A tyrosine on a helix of the DNA repair protein RecO, from Candidatus Roizmanbacteria, marks the site studied here. Leucine, histidine and phenylalanine side chains share its helix, and a strongly basic strand runs alongside. The binder is a nanobody of 112 residues. Structures and binding changes alike are a computational model's predictions; nothing reported here was observed at the bench.

Target sequence: MSSATHDRDQGIILKKRSLLNNIVRITIFSEHHGKIVLSAYGIKKINSRRLSHLETGNFLKFSFQEKDSFFSLRETETMYGYSKIKSSPEKLHTMYLIFFILNRVLPEMEPEEATFSLTKNFLKKLNNKEVNQHEIDECIINIFTLAGFIDESRTFDGVDSLDLAEKILGERIKLS

Starting nanobody, the first reference: EVQLVESGGGLVQAGGSLRLSCVASGIIIDDSYMAWYRQPPGNERDWVATIYRELTLYADSVKGRFTVSRDNAKNTLYLQMNSLEPEDTATYYCWDYDLEIWGQGTLVTVSS

Predicted complex (target, then binder):
Amino acid sequence: MSSATHDRDQGIILKKRSLLNNIVRITIFSEHHGKIVLSAYGIKKINSRRLSHLETGNFLKFSFQEKDSFFSLRETETMYGYSKIKSSPEKLHTMYLIFFILNRVLPEMEPEEATFSLTKNFLKKLNNKEVNQHEIDECIINIFTLAGFIDESRTFDGVDSLDLAEKILGERIKLS
Amino acid sequence: EVQLVESGGGLVQAGGSLRLSCVASGIIIDDSYMAWYRQPPGNERDWVATIYRELTLYADSVKGRFTVSRDNAKNTLYLQMNSLEPEDTATYYCWDYDLEIWGQGTLVTVSS
């Protein structure tokens, strides 16, 4: 008999995929469980308000159930929607660029507390202020530094973060 | 099973128009962050346009000539290309952030 576990966390939705048959698959960068992939069932049939909570970029409190390595999303509460990011094409592009990188560098189910704090703080800044290219570059470089790809003592002034990211990841970044 | 399929390419004279389609199957693209890219012959893939909901962003080289749009009922992304120039000759690909896959592309050839 496999037993199910039930837990709670908070996190940022990095990816959302709406499947056929009213299933939504979500990747959350969670504070205490790292990057976690969950499925939400019945979302479009029963409550479209629940679907609005599951937007990429939302910061939410959530509960989930794990059974046989399958994660099911349960309760959700949106803490921050970052509406100013989502109404600006340039800020939205920046957010998705950061998430693209995070999806590549974050290990599944391993807490990354410093990266989580960095990401949360950057999104708040991006939502509330104009953010210049140097600040975006710094965020990207810090993500790679925390993930162990870059030496912490290295100077980052003037670095083209997209060129660096492509070199580190070994792939073209599709968002630019 | 999950696929993005581009279509609508062809041969067109400079100044002409084409409408490209990208049909998703096996997934719903409703409100997805999606983009069009193009790969000119012998060159690397270049970003063309991005759409999220009703928000759009365009490469400078296509602003005012190209329009990206989406029909959620048909699960289809479109690229309307007007005032085409020979430099627009390329294989055009759609891309979905969540899928992280490419279709086979659709070839657009613009003759002078």

Numbering runs sequentially along each chain and does not follow an antibody scheme. The tyrosine is target Tyr96, and the basic strand includes target Lys15, Lys16 and Arg17. In the starting model, binder Tyr33 (CDR1) and Tyr52 (CDR2) lay against target Tyr96 and Leu92. Binder Leu55 and Leu57 (CDR2) covered target Pro89. In CDR3, binder Trp95 and Tyr97 met target Phe100, Asp98 met the basic strand, and Glu100 formed salt bridges with target Lys15 and Arg104. Framework residues Tyr37, Glu44 and Trp102 reached the target's C-terminal segment around Lys174.

## Variant 1: Ile28Leu

Upon Ile28Leu, the complex with the target was predicted to form about as readily, and the reference was kept. Binder Ile28, in CDR1, shared a backbone hydrogen bond with target Ser18 and touched target Ser18 and Leu20. Leu28 kept only the Leu20 contact. The mutation exchanged one aliphatic side chain for another of similar size, which may be why the lost contacts cost so little.

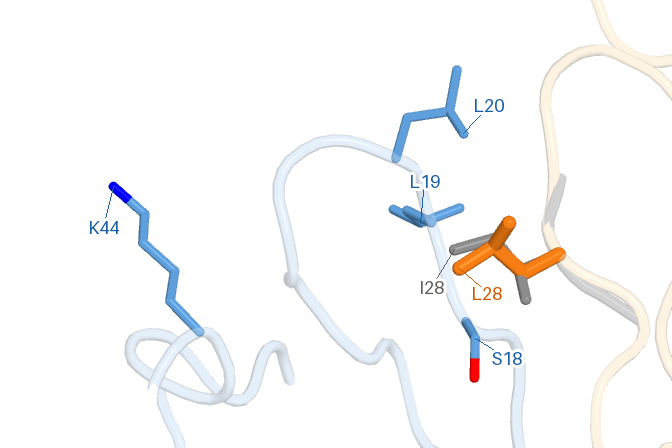
Ile28Leu beside target Ser18, Leu19, Leu20 and Lys44, with the old side chain gray, the new one orange and the target's residues blue. Dashes in these pictures mark polar contacts in a single prediction; the text goes by what most predictions agree on, which may be fewer bonds.

## Variant 2: Tyr33Asn

With Tyr33Asn, the binder was predicted to bind the target about as before, so the reference stood. Binder Tyr33, in CDR1, lay against target Leu92, Tyr96 and Leu175 and hydrogen-bonded to target His93. Asn33 offered only a hydrogen bond to target Tyr96. The modelled pose also shifted: binder Tyr37 lost its contacts with target Lys174, while binder Asp31 gained contacts with target Lys16 and Leu51. These gains possibly offset the loss of the aromatic ring.

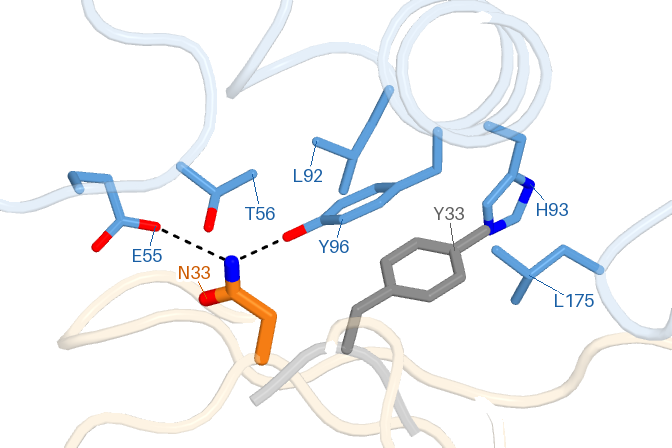
Tyr33Asn with target Glu55, Thr56, Leu92, His93, Tyr96 and Leu175.

## Variant 3: Leu55Ile

It was the Leu55Ile variant whose binding was assessed next, and that binding was predicted to be roughly on par with that of the reference, which did not change. Binder Leu55, in CDR2, rested on target Ser87 and Pro89, and Ile55 did the same. The two side chains are equally nonpolar and nearly equal in size, consistent with a neutral result.

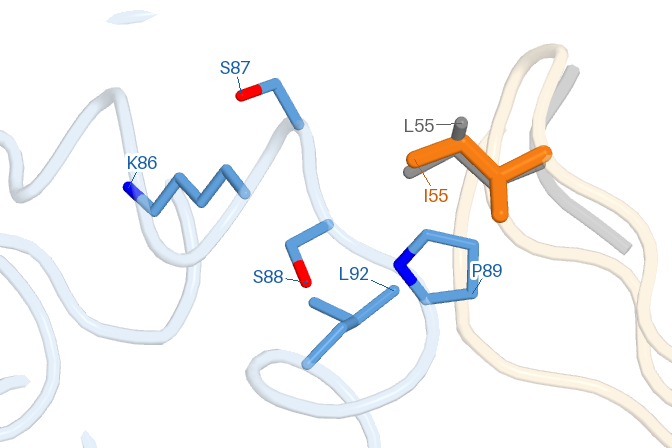
Leu55Ile near target Lys86, Ser87, Ser88, Pro89 and Leu92.

## Variant 4: Leu55Arg, Leu99Arg and Glu100Ile

Scoring Leu55Arg, Leu99Arg and Glu100Ile together suggested much poorer binding to the target, and the reference was retained. Before the mutations, binder Leu55 touched target Ser87 and Pro89, binder Leu99 (CDR3) touched target Arg17, and binder Glu100 paired with target Lys15 and Arg104. The model could not place the variant reliably, so no new contacts can be read. Adding two positive charges and removing a negative one probably suited this basic surface badly, though the three effects cannot be separated.

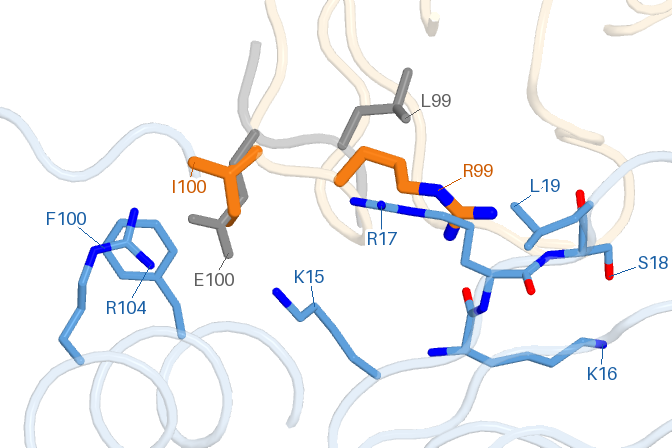
Leu99Arg and Glu100Ile, laid onto the earlier design's pose, with target Lys15, Lys16, Arg17, Ser18, Leu19, Phe100 and Arg104.

## Variant 5: Thr56Ile

In the presence of Thr56Ile, predicted binding to the target appeared essentially unaffected, and the reference remained in place. Binder Thr56, in CDR2, made only marginal contact with target Pro89, and so did Ile56. A side chain this peripheral probably has little influence, whether polar or greasy.

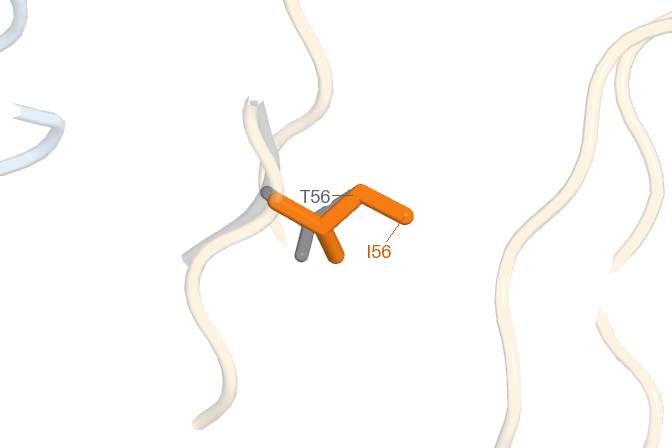
Thr56Ile, with no target residue close enough to be drawn.

## Variant 6: Glu100Asp

Upon Glu100Asp, the complex with the target was predicted to form more readily, and the variant became the new reference. Binder Glu100, in CDR3, had bridged target Lys15 and Arg104. The shorter Asp100 kept the salt bridge with target Arg104 but exchanged Lys15 for target Lys174. The negative charge was preserved, so the gain may come from a better fit of the shorter side chain between its basic partners.

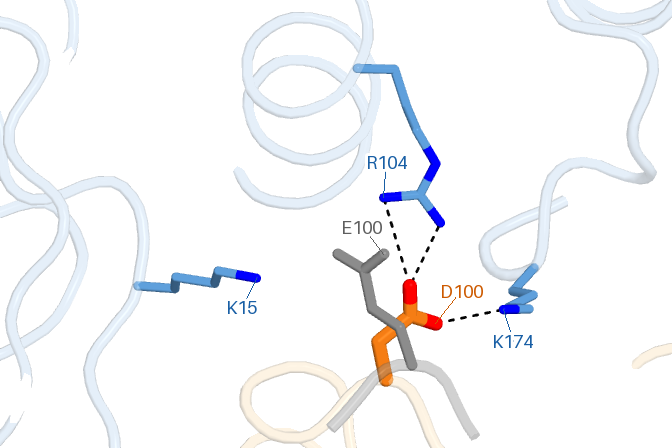
Glu100Asp with target Lys15, Arg104 and Lys174.

## Variant 7: Ile27Trp

With Ile27Trp, the binder was predicted to bind the target about as well as before, and the reference was unchanged. Binder Ile27, in CDR1, touched target Arg17, and Trp27 touched the same residue. The larger aromatic surface reached no additional target residue, which may explain why it brought no clear benefit.

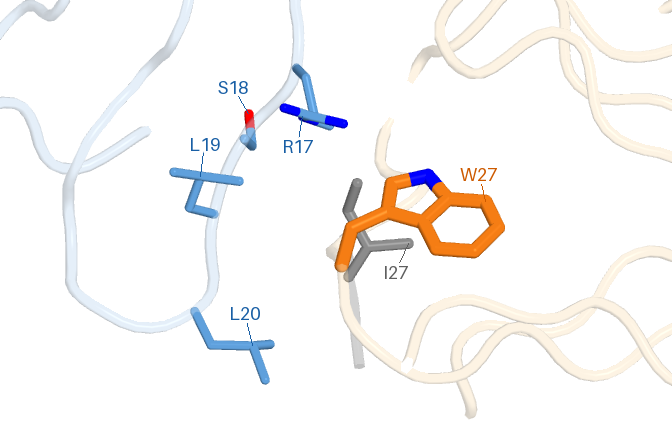
Ile27Trp near target Arg17, Ser18, Leu19 and Leu20.

## Variant 8: Gly26Lys, Asp30Phe and Trp95Glu

It was the triple variant Gly26Lys, Asp30Phe and Trp95Glu that was examined next, and its binding was predicted to be weaker than that of the reference, which was therefore kept. In CDR1, position 26 grazed target Leu20 before and after, and position 30 had no steady target contact in either model. In CDR3, binder Trp95 had covered target Phe100, Lys174 and Leu175; Glu95 kept only Lys174, now through a salt bridge. One ion pair may not have repaid the lost aromatic surface, but the other mutations could also have contributed.

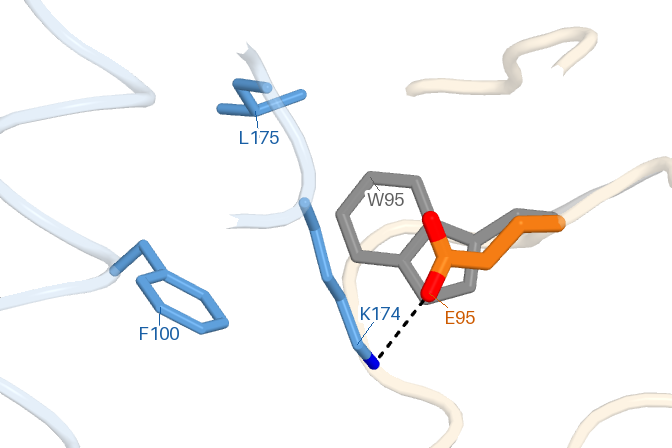
Trp95Glu with target Phe100, Lys174 and Leu175.

## Variant 9: Tyr33Ile, Leu57Arg and Tyr97Phe

Scoring Tyr33Ile, Leu57Arg and Tyr97Phe together suggested far poorer binding to the target, leaving the reference as it was. Binder Tyr33 had contacted target Leu92, Tyr96, Leu175 and His93, while binder Leu57 had covered target Pro89, Glu90 and His93. Binder Tyr97, in CDR3, had hydrogen-bonded to the backbone of target Leu14 and to target Asn103, besides touching target Lys15, Tyr96 and Phe100. No dependable pose emerged for the variant. The mutations removed two tyrosine hydroxyls and placed a charge on a greasy patch, any of which might have been harmful.

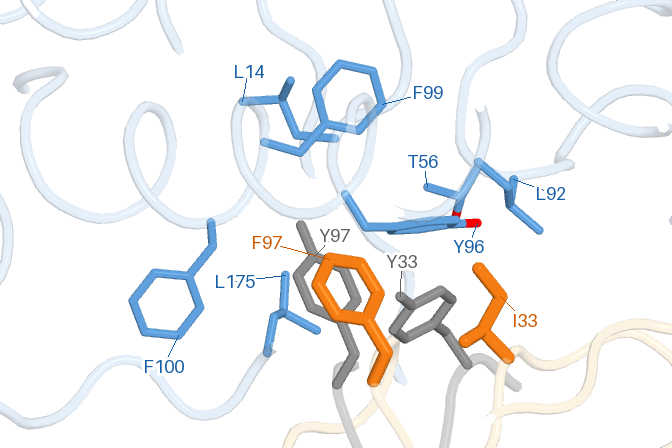
Tyr33Ile and Tyr97Phe with target Leu14, Thr56, Leu92, Tyr96, Phe99, Phe100 and Leu175.

## Variant 10: Tyr97Lys

In the presence of Tyr97Lys, predicted binding to the target appeared severely diminished, and the reference was not replaced. This single mutation isolated binder position 97, where tyrosine combined ring contacts with hydrogen bonds to target Leu14 and Asn103. The variant had no trustworthy modelled pose. Lysine lacks the aromatic ring and brings a positive charge near target Lys15, a plausible reason for the large loss.

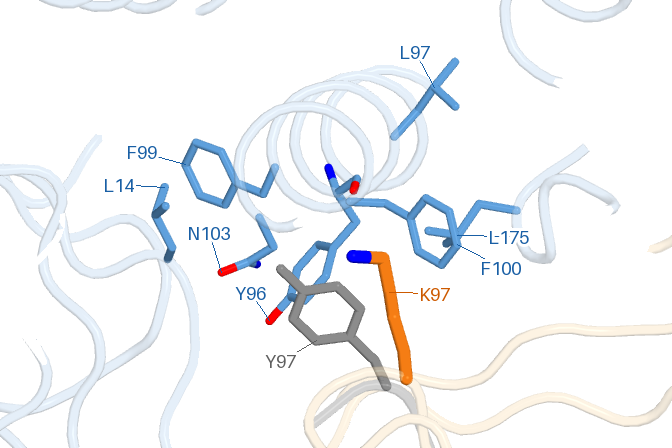
Tyr97Lys, laid onto the earlier design's pose, with target Leu14, Tyr96, Leu97, Phe99, Phe100, Asn103 and Leu175.

## Variant 11: Ile27Lys, Tyr52Phe and Tyr97Leu

Upon Ile27Lys, Tyr52Phe and Tyr97Leu together, the complex with the target was predicted to form far less readily, so the reference was carried on. Binder Ile27 had touched target Arg17, binder Tyr52 had hydrogen-bonded to target Glu55 and rested on target Leu92, and binder Tyr97 had made the contacts described above. Again the model gave no reliable placement. Leucine at 97 has neither ring nor hydroxyl, a likely handicap, although the other two mutations may have added to it.

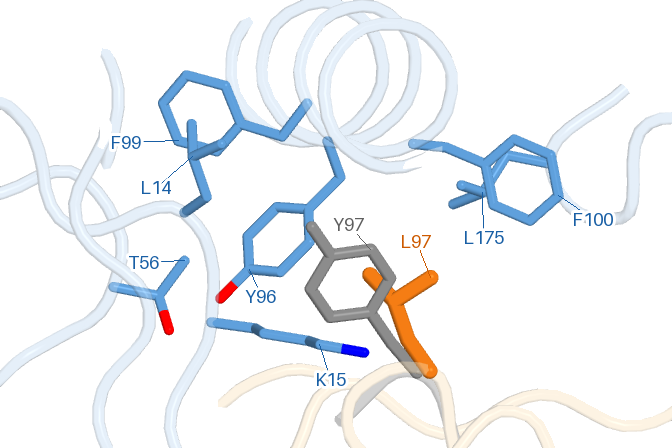
Tyr97Leu, laid onto the earlier design's pose, with target Leu14, Lys15, Thr56, Tyr96, Phe99, Phe100 and Leu175.

## Variant 12: Leu99Phe

With Leu99Phe, the binder was predicted to bind the target more readily, and the variant became the reference. Binder Leu99, in CDR3, had only brushed target Arg17. Phe99 settled against both target Arg17 and Leu19. Binder Ile28 gained contact with target Ser18, while binder Ile27 lost its contact with target Arg17. The larger aromatic side chain probably covered the strand better than leucine had.

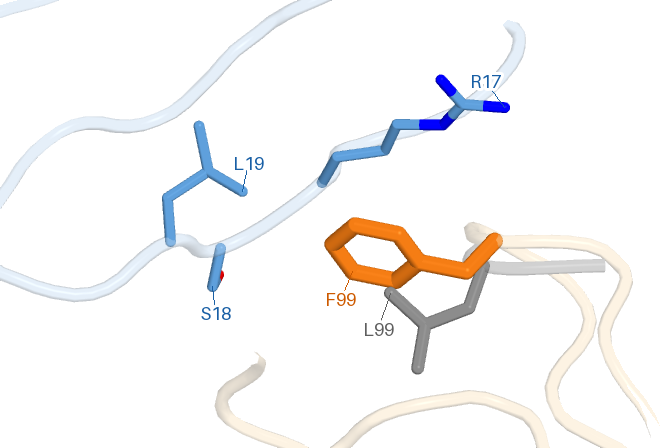
Leu99Phe with target Arg17, Ser18 and Leu19.

## Variant 13: Tyr33Leu, Leu55Lys and Phe99Val

It was the combination Tyr33Leu, Leu55Lys and Phe99Val that was tested here, and its binding was predicted to be much weaker than that of the reference, which was kept. The mutations replaced the aromatic contacts of binder Tyr33, the greasy contact of binder Leu55 with target Ser87 and Pro89, and the contact of binder Phe99 with target Arg17 and Leu19. The model found no convincing pose. Losing two aromatic rings at once may have been costly, but the share of each mutation is unknown.

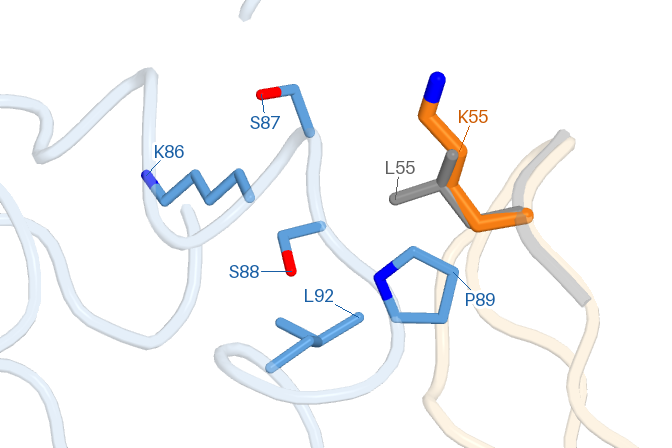
Leu55Lys near target Lys86, Ser87, Ser88, Pro89 and Leu92.

## Variant 14: Gly26Tyr, Ser32Ala and Tyr52Lys

Scoring Gly26Tyr, Ser32Ala and Tyr52Lys together suggested better binding to the target, and this variant became the reference. In CDR1, binder Gly26 had merely grazed target Leu20, whereas Tyr26 shared a backbone hydrogen bond with it. Position 32 had no steady target contact either way. In CDR2, binder Tyr52 had hydrogen-bonded to target Glu55 and covered target Leu92 and Tyr96; Lys52 kept contact with Leu92 and hydrogen-bonded to Tyr96. The new backbone bond may have helped, but the gain cannot be assigned to one mutation.

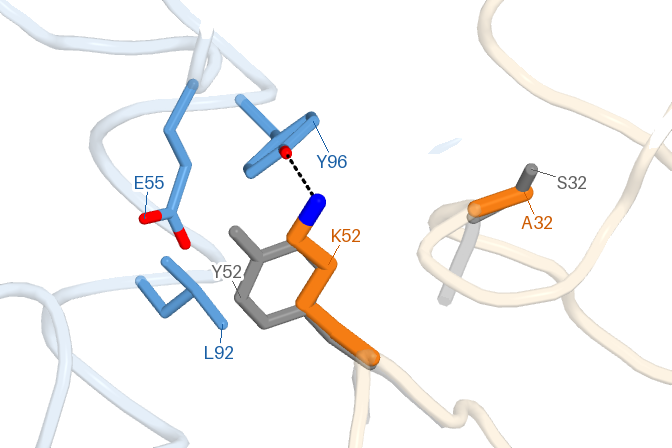
Ser32Ala and Tyr52Lys with target Glu55, Leu92 and Tyr96.

## Variant 15: Tyr26Gly, Lys52Tyr and Asp100Glu

In the presence of Tyr26Gly, Lys52Tyr and Asp100Glu, predicted binding to the target appeared diminished, and the reference was retained. The mutations restored the starting residues at three binder positions. The backbone hydrogen bond with target Leu20 disappeared, Tyr52 regained its bond to target Glu55, and Glu100 paired with target Lys15 and Arg104 instead of Arg104 and Lys174. Binder Trp95 also lost target Phe100. The result agrees with the earlier preference for aspartate at 100, without showing how much each reversal mattered.

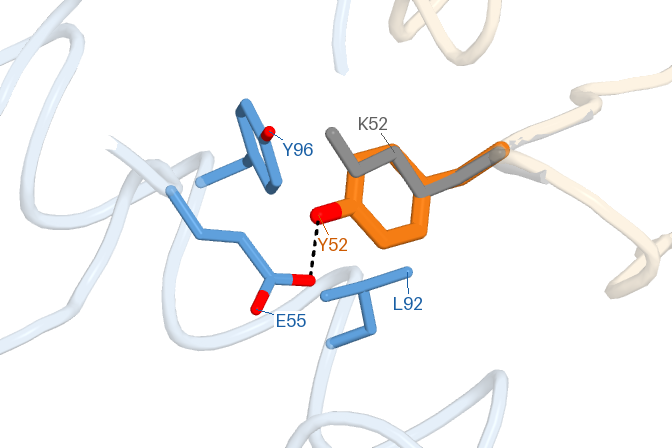
Lys52Tyr with target Glu55, Leu92 and Tyr96.

## Variant 16: Tyr33Asn, Asp98Ser and Phe99Asn

Upon Tyr33Asn, Asp98Ser and Phe99Asn together, the complex with the target was predicted to form far less readily, and the reference stayed in place. Binder Asp98, in CDR3, had touched target Lys16 and hydrogen-bonded to its backbone, while its own backbone bonded to target Arg17. Binder Tyr33 and Phe99 had supplied aromatic contacts. No credible pose was obtained. Tyr33Asn alone had been roughly neutral in the starting design, so the loss of the Asp98 charge or the Phe99 ring, or the combination, may be responsible.

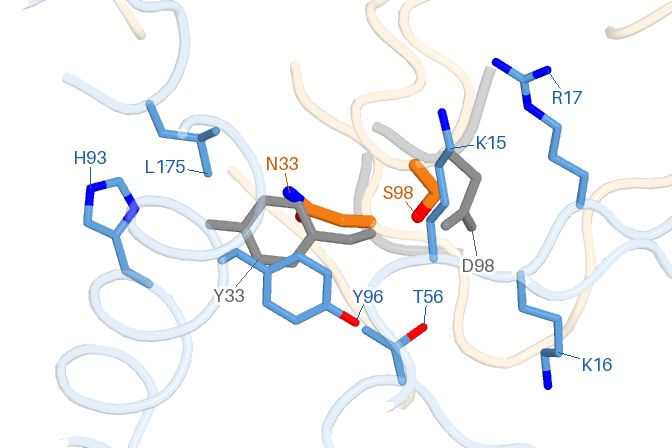
Tyr33Asn and Asp98Ser, laid onto the earlier design's pose, with target Lys15, Lys16, Arg17, Thr56, His93, Tyr96 and Leu175.

## The best design and what the site favors

The best design was the reference set by variant 14. It carried Gly26Tyr, Ser32Ala, Tyr52Lys, Leu99Phe and Glu100Asp, and was predicted to bind far better than the starting nanobody, with a confidently modelled interface.

Best design: EVQLVESGGGLVQAGGSLRLSCVASYIIIDDAYMAWYRQPPGNERDWVATIKRELTLYADSVKGRFTVSRDNAKNTLYLQMNSLEPEDTATYYCWDYDFDIWGQGTLVTVSS

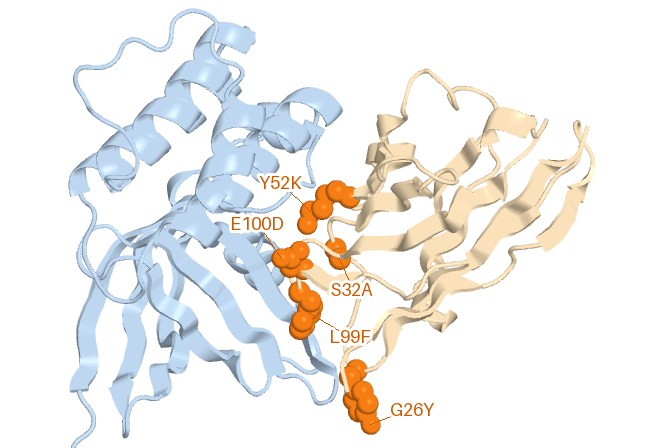
The whole complex of the best design, with the target pale blue, the binder pale orange and the side chains that differ from the start as orange spheres.

The predictions favor a binder whose CDR3 carries most of the specific chemistry. Position 97 has the clearest requirement: tyrosine, which joins ring contacts to hydrogen bonds, since lysine alone was severely damaging. Position 99 favors a large aromatic side chain against target Arg17 and Leu19; phenylalanine improved on leucine by itself. Position 100 favors a short acid, aspartate over glutamate, facing target Arg104 and Lys174. An acid at 98 and tryptophan at 95 also look worth keeping, though both were replaced only in combinations.

CDR2 should present a nonpolar side chain at 55 toward target Ser87 and Pro89, where leucine and isoleucine were about equal. Leucine at 57 covers target Pro89 and His93 and seems sensible to retain. Lysine at 52 and tyrosine at 26 belong to a successful combination, but their separate values remain open.

CDR1 appears more tolerant. Leucine at 28 and tryptophan at 27 changed little, and asparagine at 33 was tolerated alone in the starting design, although Tyr33 makes broad contacts in the best model.

The main things to avoid are losing the tyrosine at 97 and, more tentatively, placing extra positive charge against the basic strand or the greasy CDR2 patch. Lysine at 52 shows that a positive charge is not excluded everywhere.